Mutating a minibinder against a Rhodococcus DUF732 protein

The target is a DUF732 domain-containing protein from Rhodococcus.

Target sequence: MPSGFPGPTEPANVDARGQAFLDELKTKGVTVAGNGEIAISTANYICAAKRQGVPNDQISTFVTANVGSEAAASGAEITAEQAGATAQTYIDAASAKYCS

Starting minibinder: NERERRIRRKIRKQKILVFLTKLEIIGAKINIKYWKKELQKAIDGNPNDKDEIRRPELKIEVYQQALKLNQLLLRARQETIARLKKQLQ

Predicted complex (target, then binder):
Amino acid sequence: MPSGFPGPTEPANVDARGQAFLDELKTKGVTVAGNGEIAISTANYICAAKRQGVPNDQISTFVTANVGSEAAASGAEITAEQAGATAQTYIDAASAKYCS
Amino acid sequence: NERERRIRRKIRKQKILVFLTKLEIIGAKINIKYWKKELQKAIDGNPNDKDEIRRPELKIEVYQQALKLNQLLLRARQETIARLKKQLQ
């Protein structure tokens, strides 16, 4: 049974980039639930989508929907505007600290 | 009461998200299977044509990341439902 995340195959540099991304989210006032696994997975999706050339508005729409639904699940009532701003923070942080 | 109605409403919203997340997982798996076949076709056609091979590789990667993310979200949403149900007891 896996004891945590990331998996045992991750080198230290990948962990460092993940931590840098999570730290950037904290710096911008974003609260990340749990151990950050979903946030890191979101960053991985963002980077893959950017590499494939997915238009930025489609990436933003997908991340906004996930951020909004996570806030609702935790009991927060956020507006679509707030969800969009948080999504943009995720995208910017991933681009700056996580995507290579 | 009002507290219980708010919790039940949160549960209903989470169940809708679980359903939508399951659909996203199914769609990602179908797309991964399709683009893996397209990748094999590209390799069989010309294993040195990096551009034709790269295109399906990128498609597979994005759907694999979407699949992984939605599998994590599914687990988290189901755990949230369980926690909310405990609050009604």

Every structure and outcome here is a computed prediction, and none comes from a binding measurement.

The first step makes Leu58Phe and Ala76Arg in the binder's second helix, and the result underperforms the starting design in silico. Leu58 lies against the target's Arg51 and Gln52, while the phenylalanine keeps only Gln52. Arg76 reaches much further than alanine, resting on target Ile38 and forming a salt bridge with Glu70. Either mutation could be responsible, but the new charge pair does not carry the design. The start remains the incumbent, the best design so far and the one the next step builds on.

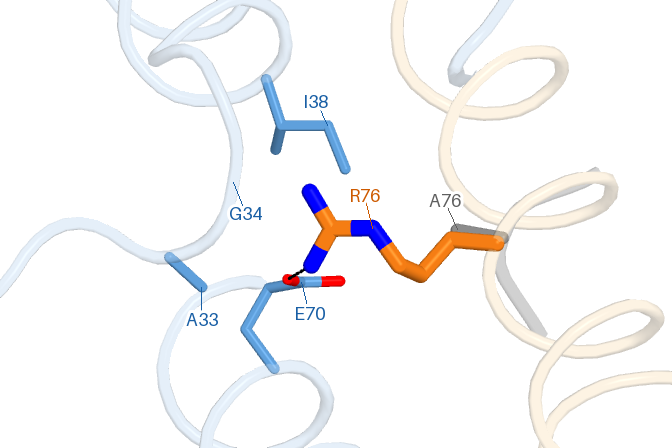
Ala76Arg near target Ile38 and Glu70, with the old side chain in gray, the new one in orange and target residues in blue. Each close-up shows one of several predicted models, with close polar atoms joined by dashes; the text goes by what most predictions agree on, which may be fewer bonds.

Step 2 combines Lys10Asp, Leu58Ile and Arg75Ser, and predicted affinity is far lower. The complex cannot be modelled reliably, so there are no new contacts to read. In the incumbent, Lys10 of the first helix only grazes target Gly75, and Arg75 grazes Glu37. Losing positive charge beside an acidic target could hurt, as could moving the branch point of the side chain at 58.

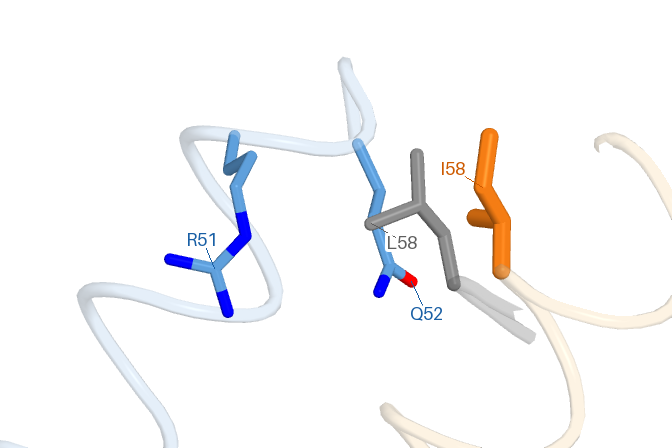
Leu58Ile beside target Arg51 and Gln52.

Step 3 is Glu61Gly alone, which is far inferior by the score. Glu61, in the second helix, does two jobs: it lies against target Ala48 and forms a salt bridge with Arg51. Glycine loses the bridge, hardly reaches Ala48 and is also a poor helix former. A new hydrogen bond from binder Arg83 to the backbone of target Ala73 does not compensate.

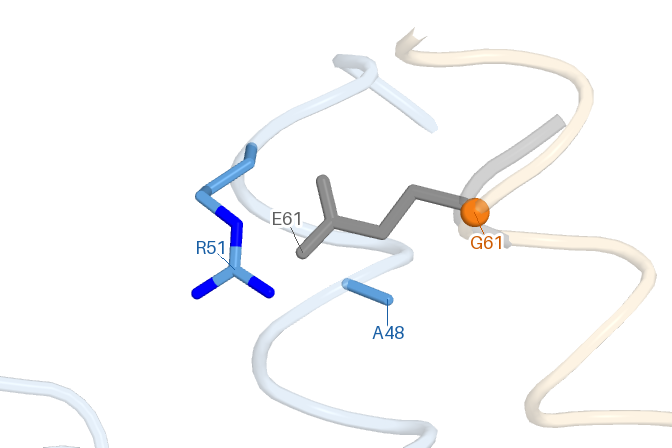
Glu61Gly next to target Ala48 and Arg51.

Step 4, Pro56Leu, outperforms the incumbent in silico and takes its place. Neither residue keeps in contact with the target, and binder Lys59 even loosens its hold on target Gln52, so contacts do not explain the gain. Position 56 is in the second helix, and replacing proline, which lacks a backbone NH, may steady the stretch that presents Leu58 and Glu61.

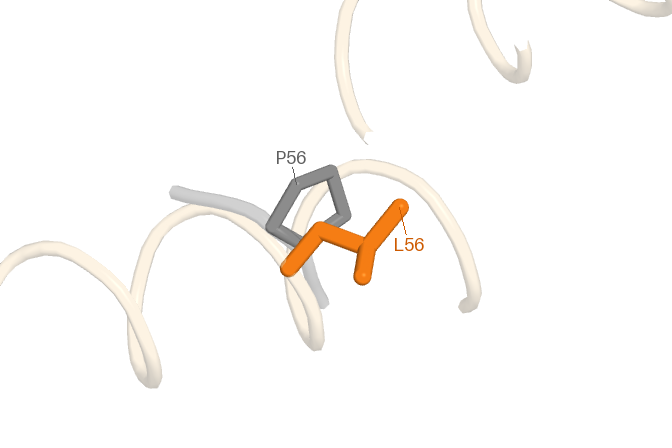
Pro56Leu, with no target residue near enough to be drawn.

Step 5 brings Glu57Lys, Lys68Arg and Asn70Gly, and predicted affinity is about level. Position 57 stays off the interface. Where Lys68 brushes target Ser41, arginine finds a salt bridge with Glu37. Gly70 gives up a faint touch on target Phe62, and binder Leu17 comes away from Ser69. These shifts may cancel or may each matter little, and the incumbent stays.

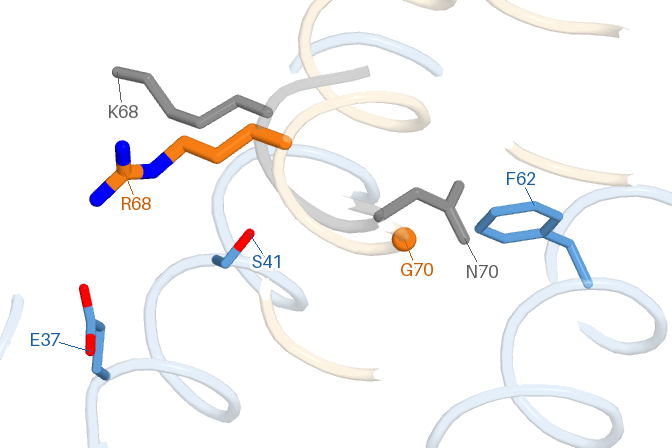
Lys68Arg and Asn70Gly with target Glu37, Ser41 and Phe62.

With Lys10Arg and Glu79Lys, step 6 also ties by the score and is not kept. Lys10 has no lasting partner in the incumbent, whereas Arg10 lies along Glu77, in a target loop, and pairs with its charge. Position 79 is clear of the target before and after. An exposed salt bridge competes with water, which may be why this one brings no visible return.

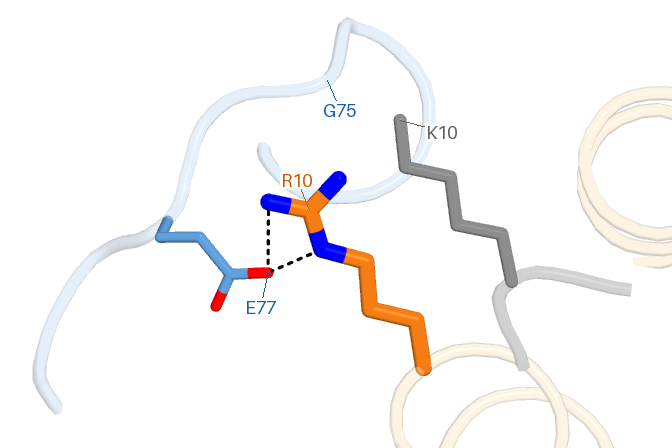
Lys10Arg near target Gly75 and Glu77.

Step 7 tries Glu61Leu with Arg75Met and underperforms by a wide margin in silico. Leucine still covers target Ala48 but cannot pair with Arg51. Position 75 makes no persistent contact either way, and binder Thr80 settles onto target Ala73. Since leucine favors helices, the result suggests that the missing charge at 61 matters in its own right, although Arg75Met may contribute.

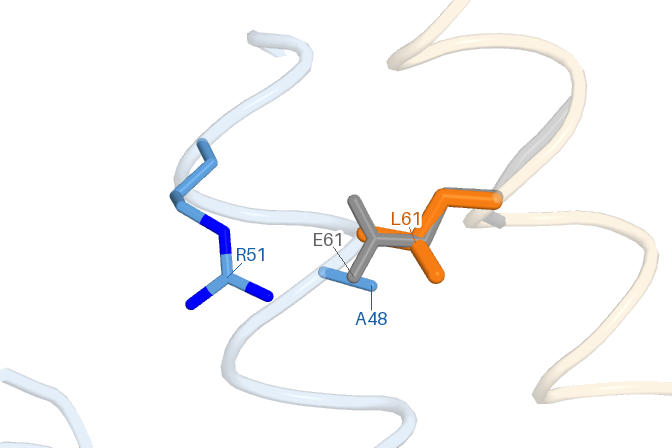
Glu61Leu beside target Ala48 and Arg51.

In step 8, Ala66Ser, Asn70Asp and Glu79Pro together lower the predicted affinity. Ala66 sits against the ring of target Tyr45, while the more polar serine only skims Tyr45 and Phe62. Asp70 brushes Phe62 much as asparagine does, now with a charge beside the aromatic ring. Pro79 is away from the target but could distort the second helix, and the contact between binder Leu17 and target Ser69 lapses. Any of the mutations could be costly.

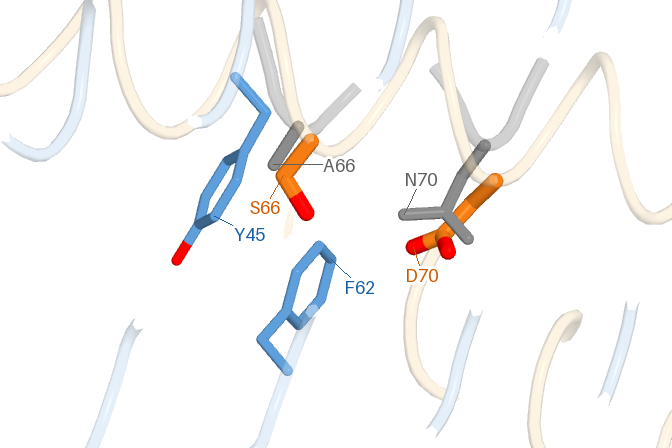
Ala66Ser and Asn70Asp by target Tyr45 and Phe62.

Step 9 pairs Arg75Asn with Glu79Phe and is inferior by the score. Position 75 remains out of contact, but Phe79, unlike the glutamate, meets Gly4, Phe5 and Pro6 near the target's N-terminus. Binder Leu69 gains target Asn66 and Thr80 hydrogen-bonds to the backbone of Ala73, while Leu17 leaves Ser69. The added contacts do not account for the drop. A chain end may be too mobile to grip usefully, or asparagine may weaken the helix.

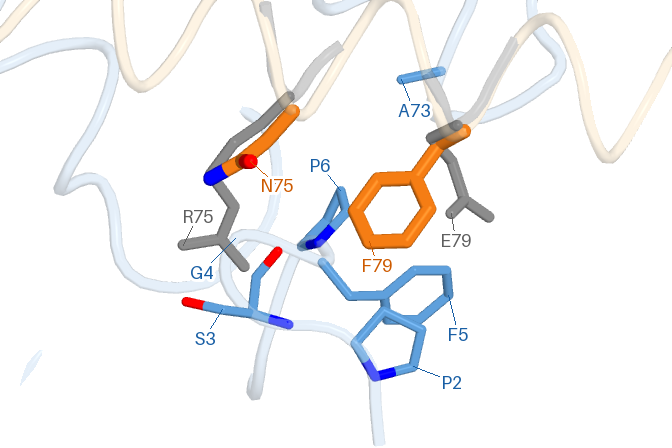
Glu79Phe and Arg75Asn, with the old binder laid onto the new pose, and target Gly4, Phe5, Pro6 and Ala73.

Step 10 makes Glu61Gln, Leu73Asn and Glu79Leu, and predicted affinity falls steeply. Glutamine has nearly the shape of glutamate but no charge, and it only grazes target Ala48 and Arg51. Leu73 lies against target Ile38 and Asn66. Asn73 hydrogen-bonds to Asn66 and meets Ser69, but abandons the hydrophobic Ile38. Leu79 finds no partner. Elsewhere, the binder's Leu17, Leu58 and Arg77 lose contacts while Lys10, Leu69 and Asn70 gain some. The lost bridge to Arg51 is a likely cause, though it is not isolated.

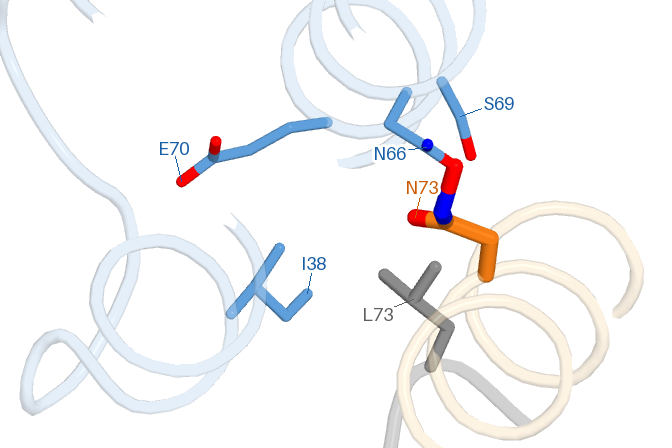
Leu73Asn among target Ile38, Asn66, Ser69 and Glu70.

Step 11, Gln65Glu, performs on a par with the incumbent in silico and is set aside. Both side chains lie across target Asn44, Tyr45 and Ala48 in the middle of the interface, so shape seems to count for more than charge here. Binder Thr80 and Arg83 gain hydrogen bonds to the backbone of target Ala73, and Leu17 slips off Ser69, with no net effect.

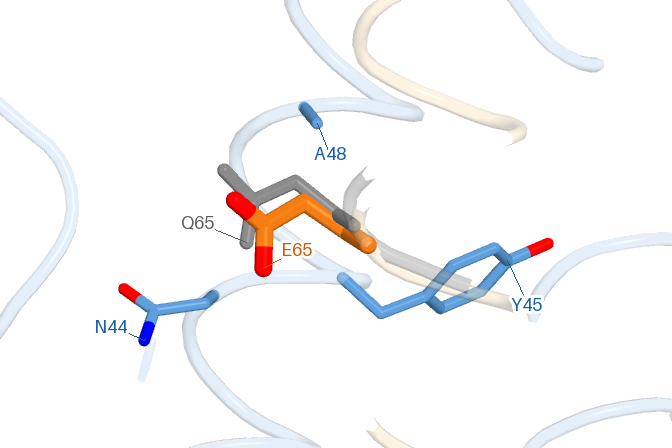
Gln65Glu against target Asn44, Tyr45 and Ala48.

Step 12 tests Lys68Arg by itself and leaves predicted affinity essentially unchanged, so the incumbent stands. Arginine, like lysine, just brushes target Ser41. The salt bridge to Glu37 from step 5 does not reappear, which suggests it is an optional contact at the rim.

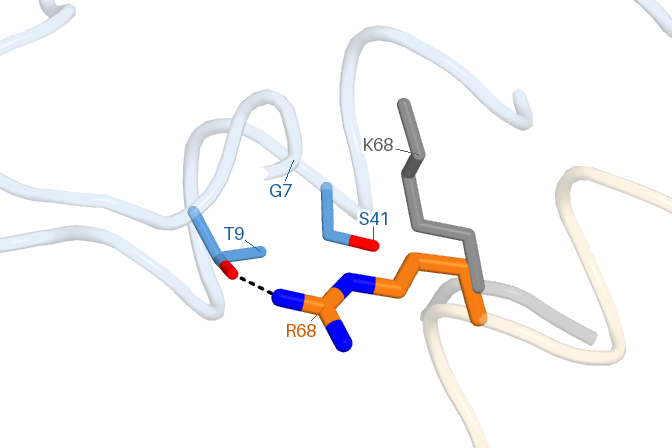
Lys68Arg with target Gly7, Thr9 and Ser41.

Step 13 combines Glu61Asp, Val62Ile and Leu73Met, and is greatly inferior by the score. Aspartate keeps the salt bridge to target Arg51 but, one carbon shorter, loses Ala48. Val62 touches target Ala48 and Gln52, whereas the larger isoleucine meets Tyr45, Ala48 and Ala49. Met73 keeps leucine's partners, Ile38 and Asn66. Binder Leu58 also loses Gln52, and Gln65 loses Tyr45, as though this end of the helix were seated differently. The bridge alone is not enough, and either the shorter acid or the extra bulk at 62 may spoil the fit.

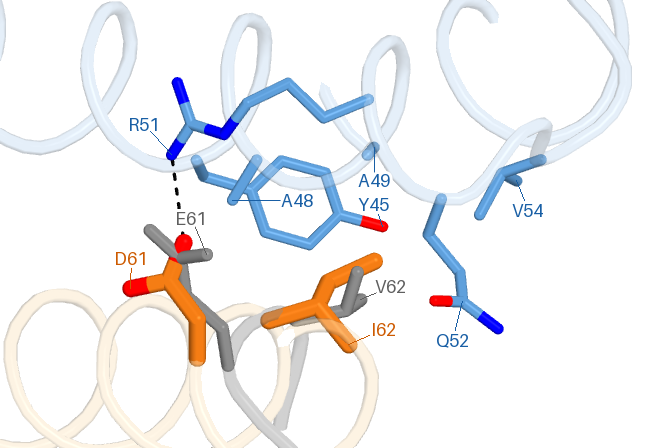
Val62Ile and Glu61Asp facing target Tyr45, Ala48, Ala49, Arg51 and Gln52.

Step 14, Leu17Ile with Glu61Phe, heavily underperforms in silico. No trustworthy binding arrangement emerges, so the fate of Leu17's contact with target Ser69 is unknown. Phenylalanine puts a bulky neutral ring where glutamate fits over Ala48 and pairs with Arg51. That agrees with the other losses involving 61, though it does not clear Leu17Ile.

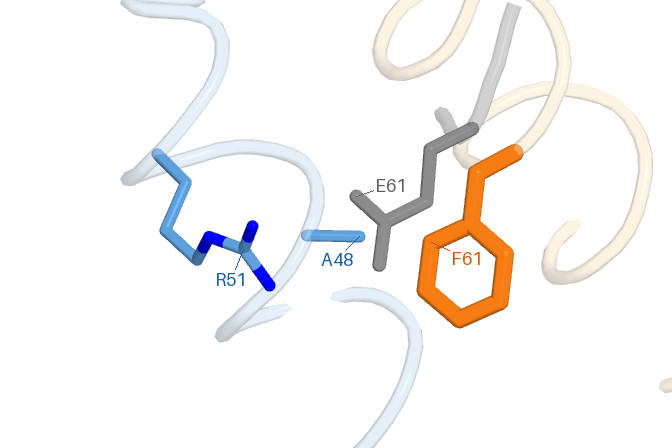
Glu61Phe at target Ala48 and Arg51.

Step 15 makes Val62Ala and Leu72Val, and predicted affinity is much lower. The partners stay the same: target Ala48 and Gln52 for position 62, and Glu37 and Ile38 for 72. Binder Arg75 even adds a salt bridge to Glu37. The list of contacts therefore offers no explanation, but both side chains shrink, and they probably bury less surface against the same neighbors.

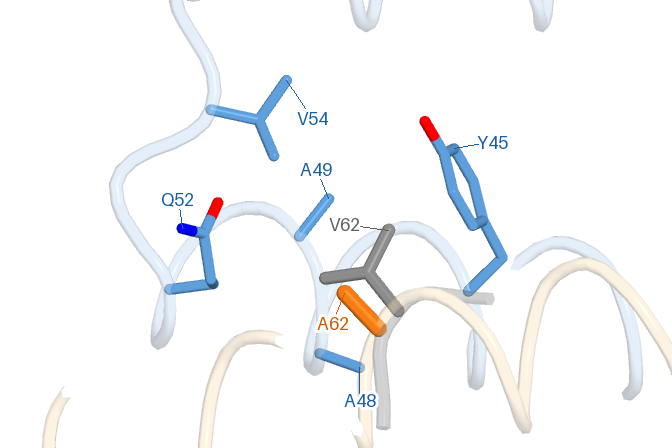
Val62Ala with target Tyr45, Ala48, Gln52 and Val54.

Step 16 introduces Lys59Ile, Asn70Gln and Ala76Tyr. The design is superior by the score and becomes the incumbent. Ile59 rests against target Gln52, which lysine only grazes. Gln70, a carbon longer than asparagine, exchanges a faint touch on Phe62 for a hydrogen bond to target Asn66. Ala76 scarcely reaches Ile38, while tyrosine spreads over target Ala33, Ile38, Glu70 and Ala73. Binder Arg75 also pairs with Glu37. Each mutation adds contact, so the credit cannot be assigned to one.

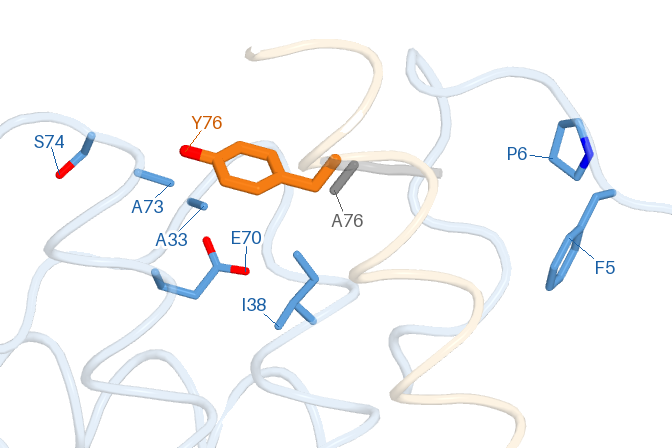
Ala76Tyr among target Ala33, Ile38, Glu70 and Ala73.

Step 17 applies Gln70Asn, Leu73Met and Tyr76His, and roughly matches the incumbent in silico without replacing it. Asn70 loses the hydrogen bond to target Asn66, and His76 keeps only Ile38 of the tyrosine's partners. Met73 holds Ile38 and Asn66 and extends to target Glu70. Either methionine offsets the losses, or that hydrogen bond and the broad tyrosine contact are worth less than they appear.

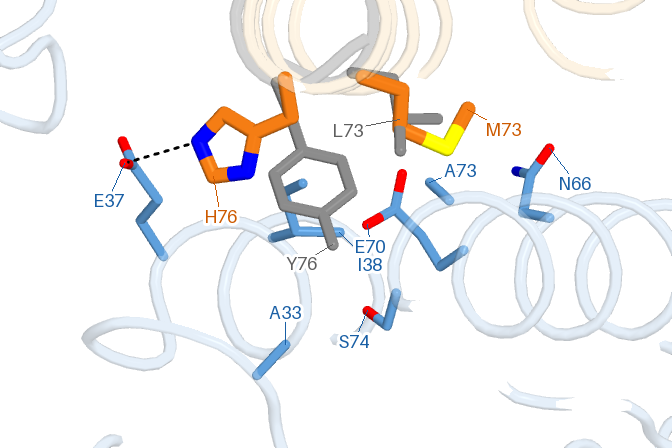
Tyr76His and Leu73Met near target Ile38, Asn66, Glu70 and Ala73.

For step 18, Leu58Tyr and Gln70Arg, predicted affinity is sharply lower. Tyrosine keeps leucine's partners, target Arg51 and Gln52, while Arg70 gives up the hydrogen bond to Asn66 and leans on Phe62. Step 17 loses that bond without harm, so its absence alone is an unlikely explanation. A ring at 58 or a long charged side chain at 70 may fit poorly, and the contacts do not say which.

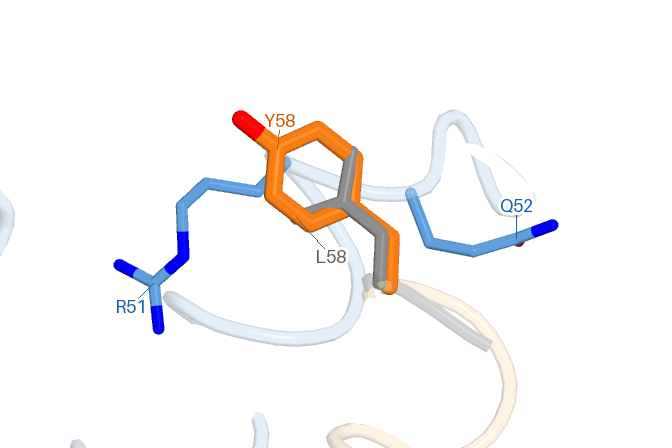
Leu58Tyr beside target Arg51 and Gln52.

Step 19 makes Tyr76Ala and Arg77Leu, outperforms the incumbent in silico and is kept. Back at alanine, position 76 only brushes target Ile38 and Ala73. Position 77 trades a hydrogen bond to target Ser69 for nonpolar contact with Ala73. Nearby residues adjust: binder Val62 gains Tyr45, Leu73 gains Ser69, Leu69 moves from Phe62 to Asn66, and Arg75 lets go of Glu37. Leucine plausibly suits the small hydrophobic Ala73, and removing the ring may let the helix settle. The mutations are not separated, but tyrosine is evidently dispensable in this setting.

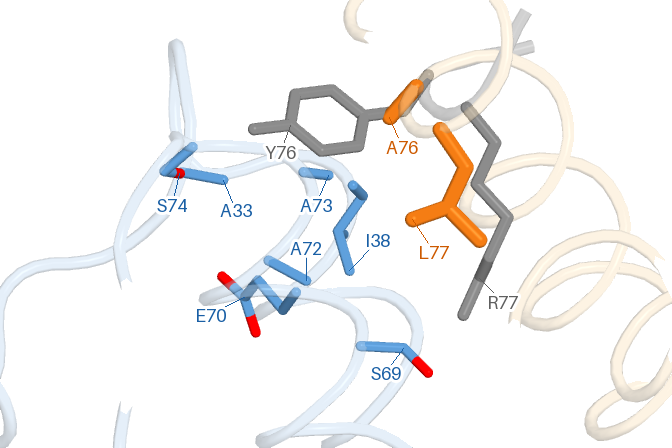
Tyr76Ala and Arg77Leu with target Ile38, Ser69 and Ala73.

That design is the best overall, with a confidently modelled interface and a predicted affinity far higher than the start's. It carries Pro56Leu, Lys59Ile, Asn70Gln and Arg77Leu.

Final minibinder: NERERRIRRKIRKQKILVFLTKLEIIGAKINIKYWKKELQKAIDGNPNDKDEIRRLELIIEVYQQALKLQQLLLRALQETIARLKKQLQ

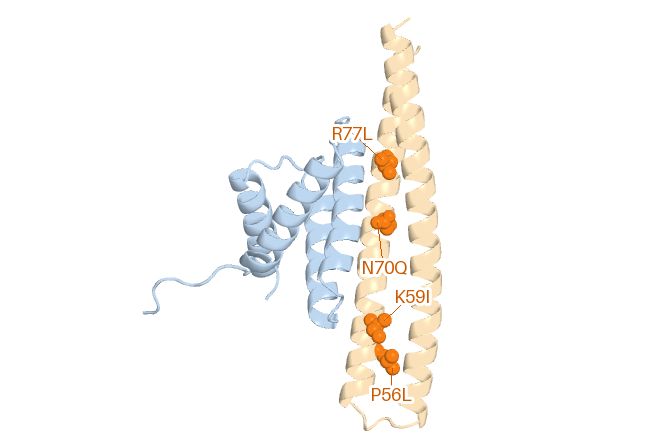
The final complex, with the target in pale blue, the binder in pale orange and side chains that differ from the start as orange spheres.

The predictions favor a binder that lays one long helix across the target's helical face. The clearest preference is glutamate at binder position 61, long enough to cover target Ala48 and charged to pair with Arg51. Every design that replaces it fares far worse, although only glycine is tested alone. Around it, the favored set is Leu58 and Ile59 at the target's Arg51 and Gln52, Val62 over Tyr45 and Ala48, and Ala66 against Tyr45 and Phe62. Position 65, over Asn44 and Tyr45, accepts glutamine or glutamate.

Further along, the models favor mostly aliphatic side chains: Leu69, never varied, on target Ser41, Thr42 and Asn66, Leu72 on Glu37 and Ile38, leucine or perhaps methionine at 73 on Ile38, and Leu77 on Ala73. Gln70 offers a hydrogen bond to target Asn66, though asparagine seems tolerable, and alanine suffices at 76. Binder Thr80 and Gln14 close this end with hydrogen bonds to the backbone of target Ala73 and Ala72, respectively.

The predictions argue against proline at 56 and any replacement of Glu61. Less firmly, since these mutations come in combinations, they disfavor swapping out Leu58 or Arg75, resizing Val62, shortening Leu72, making 66 or 73 polar, and putting a charge at 70. Extra salt bridges at the rim and contacts with the target's N-terminus show no predicted benefit.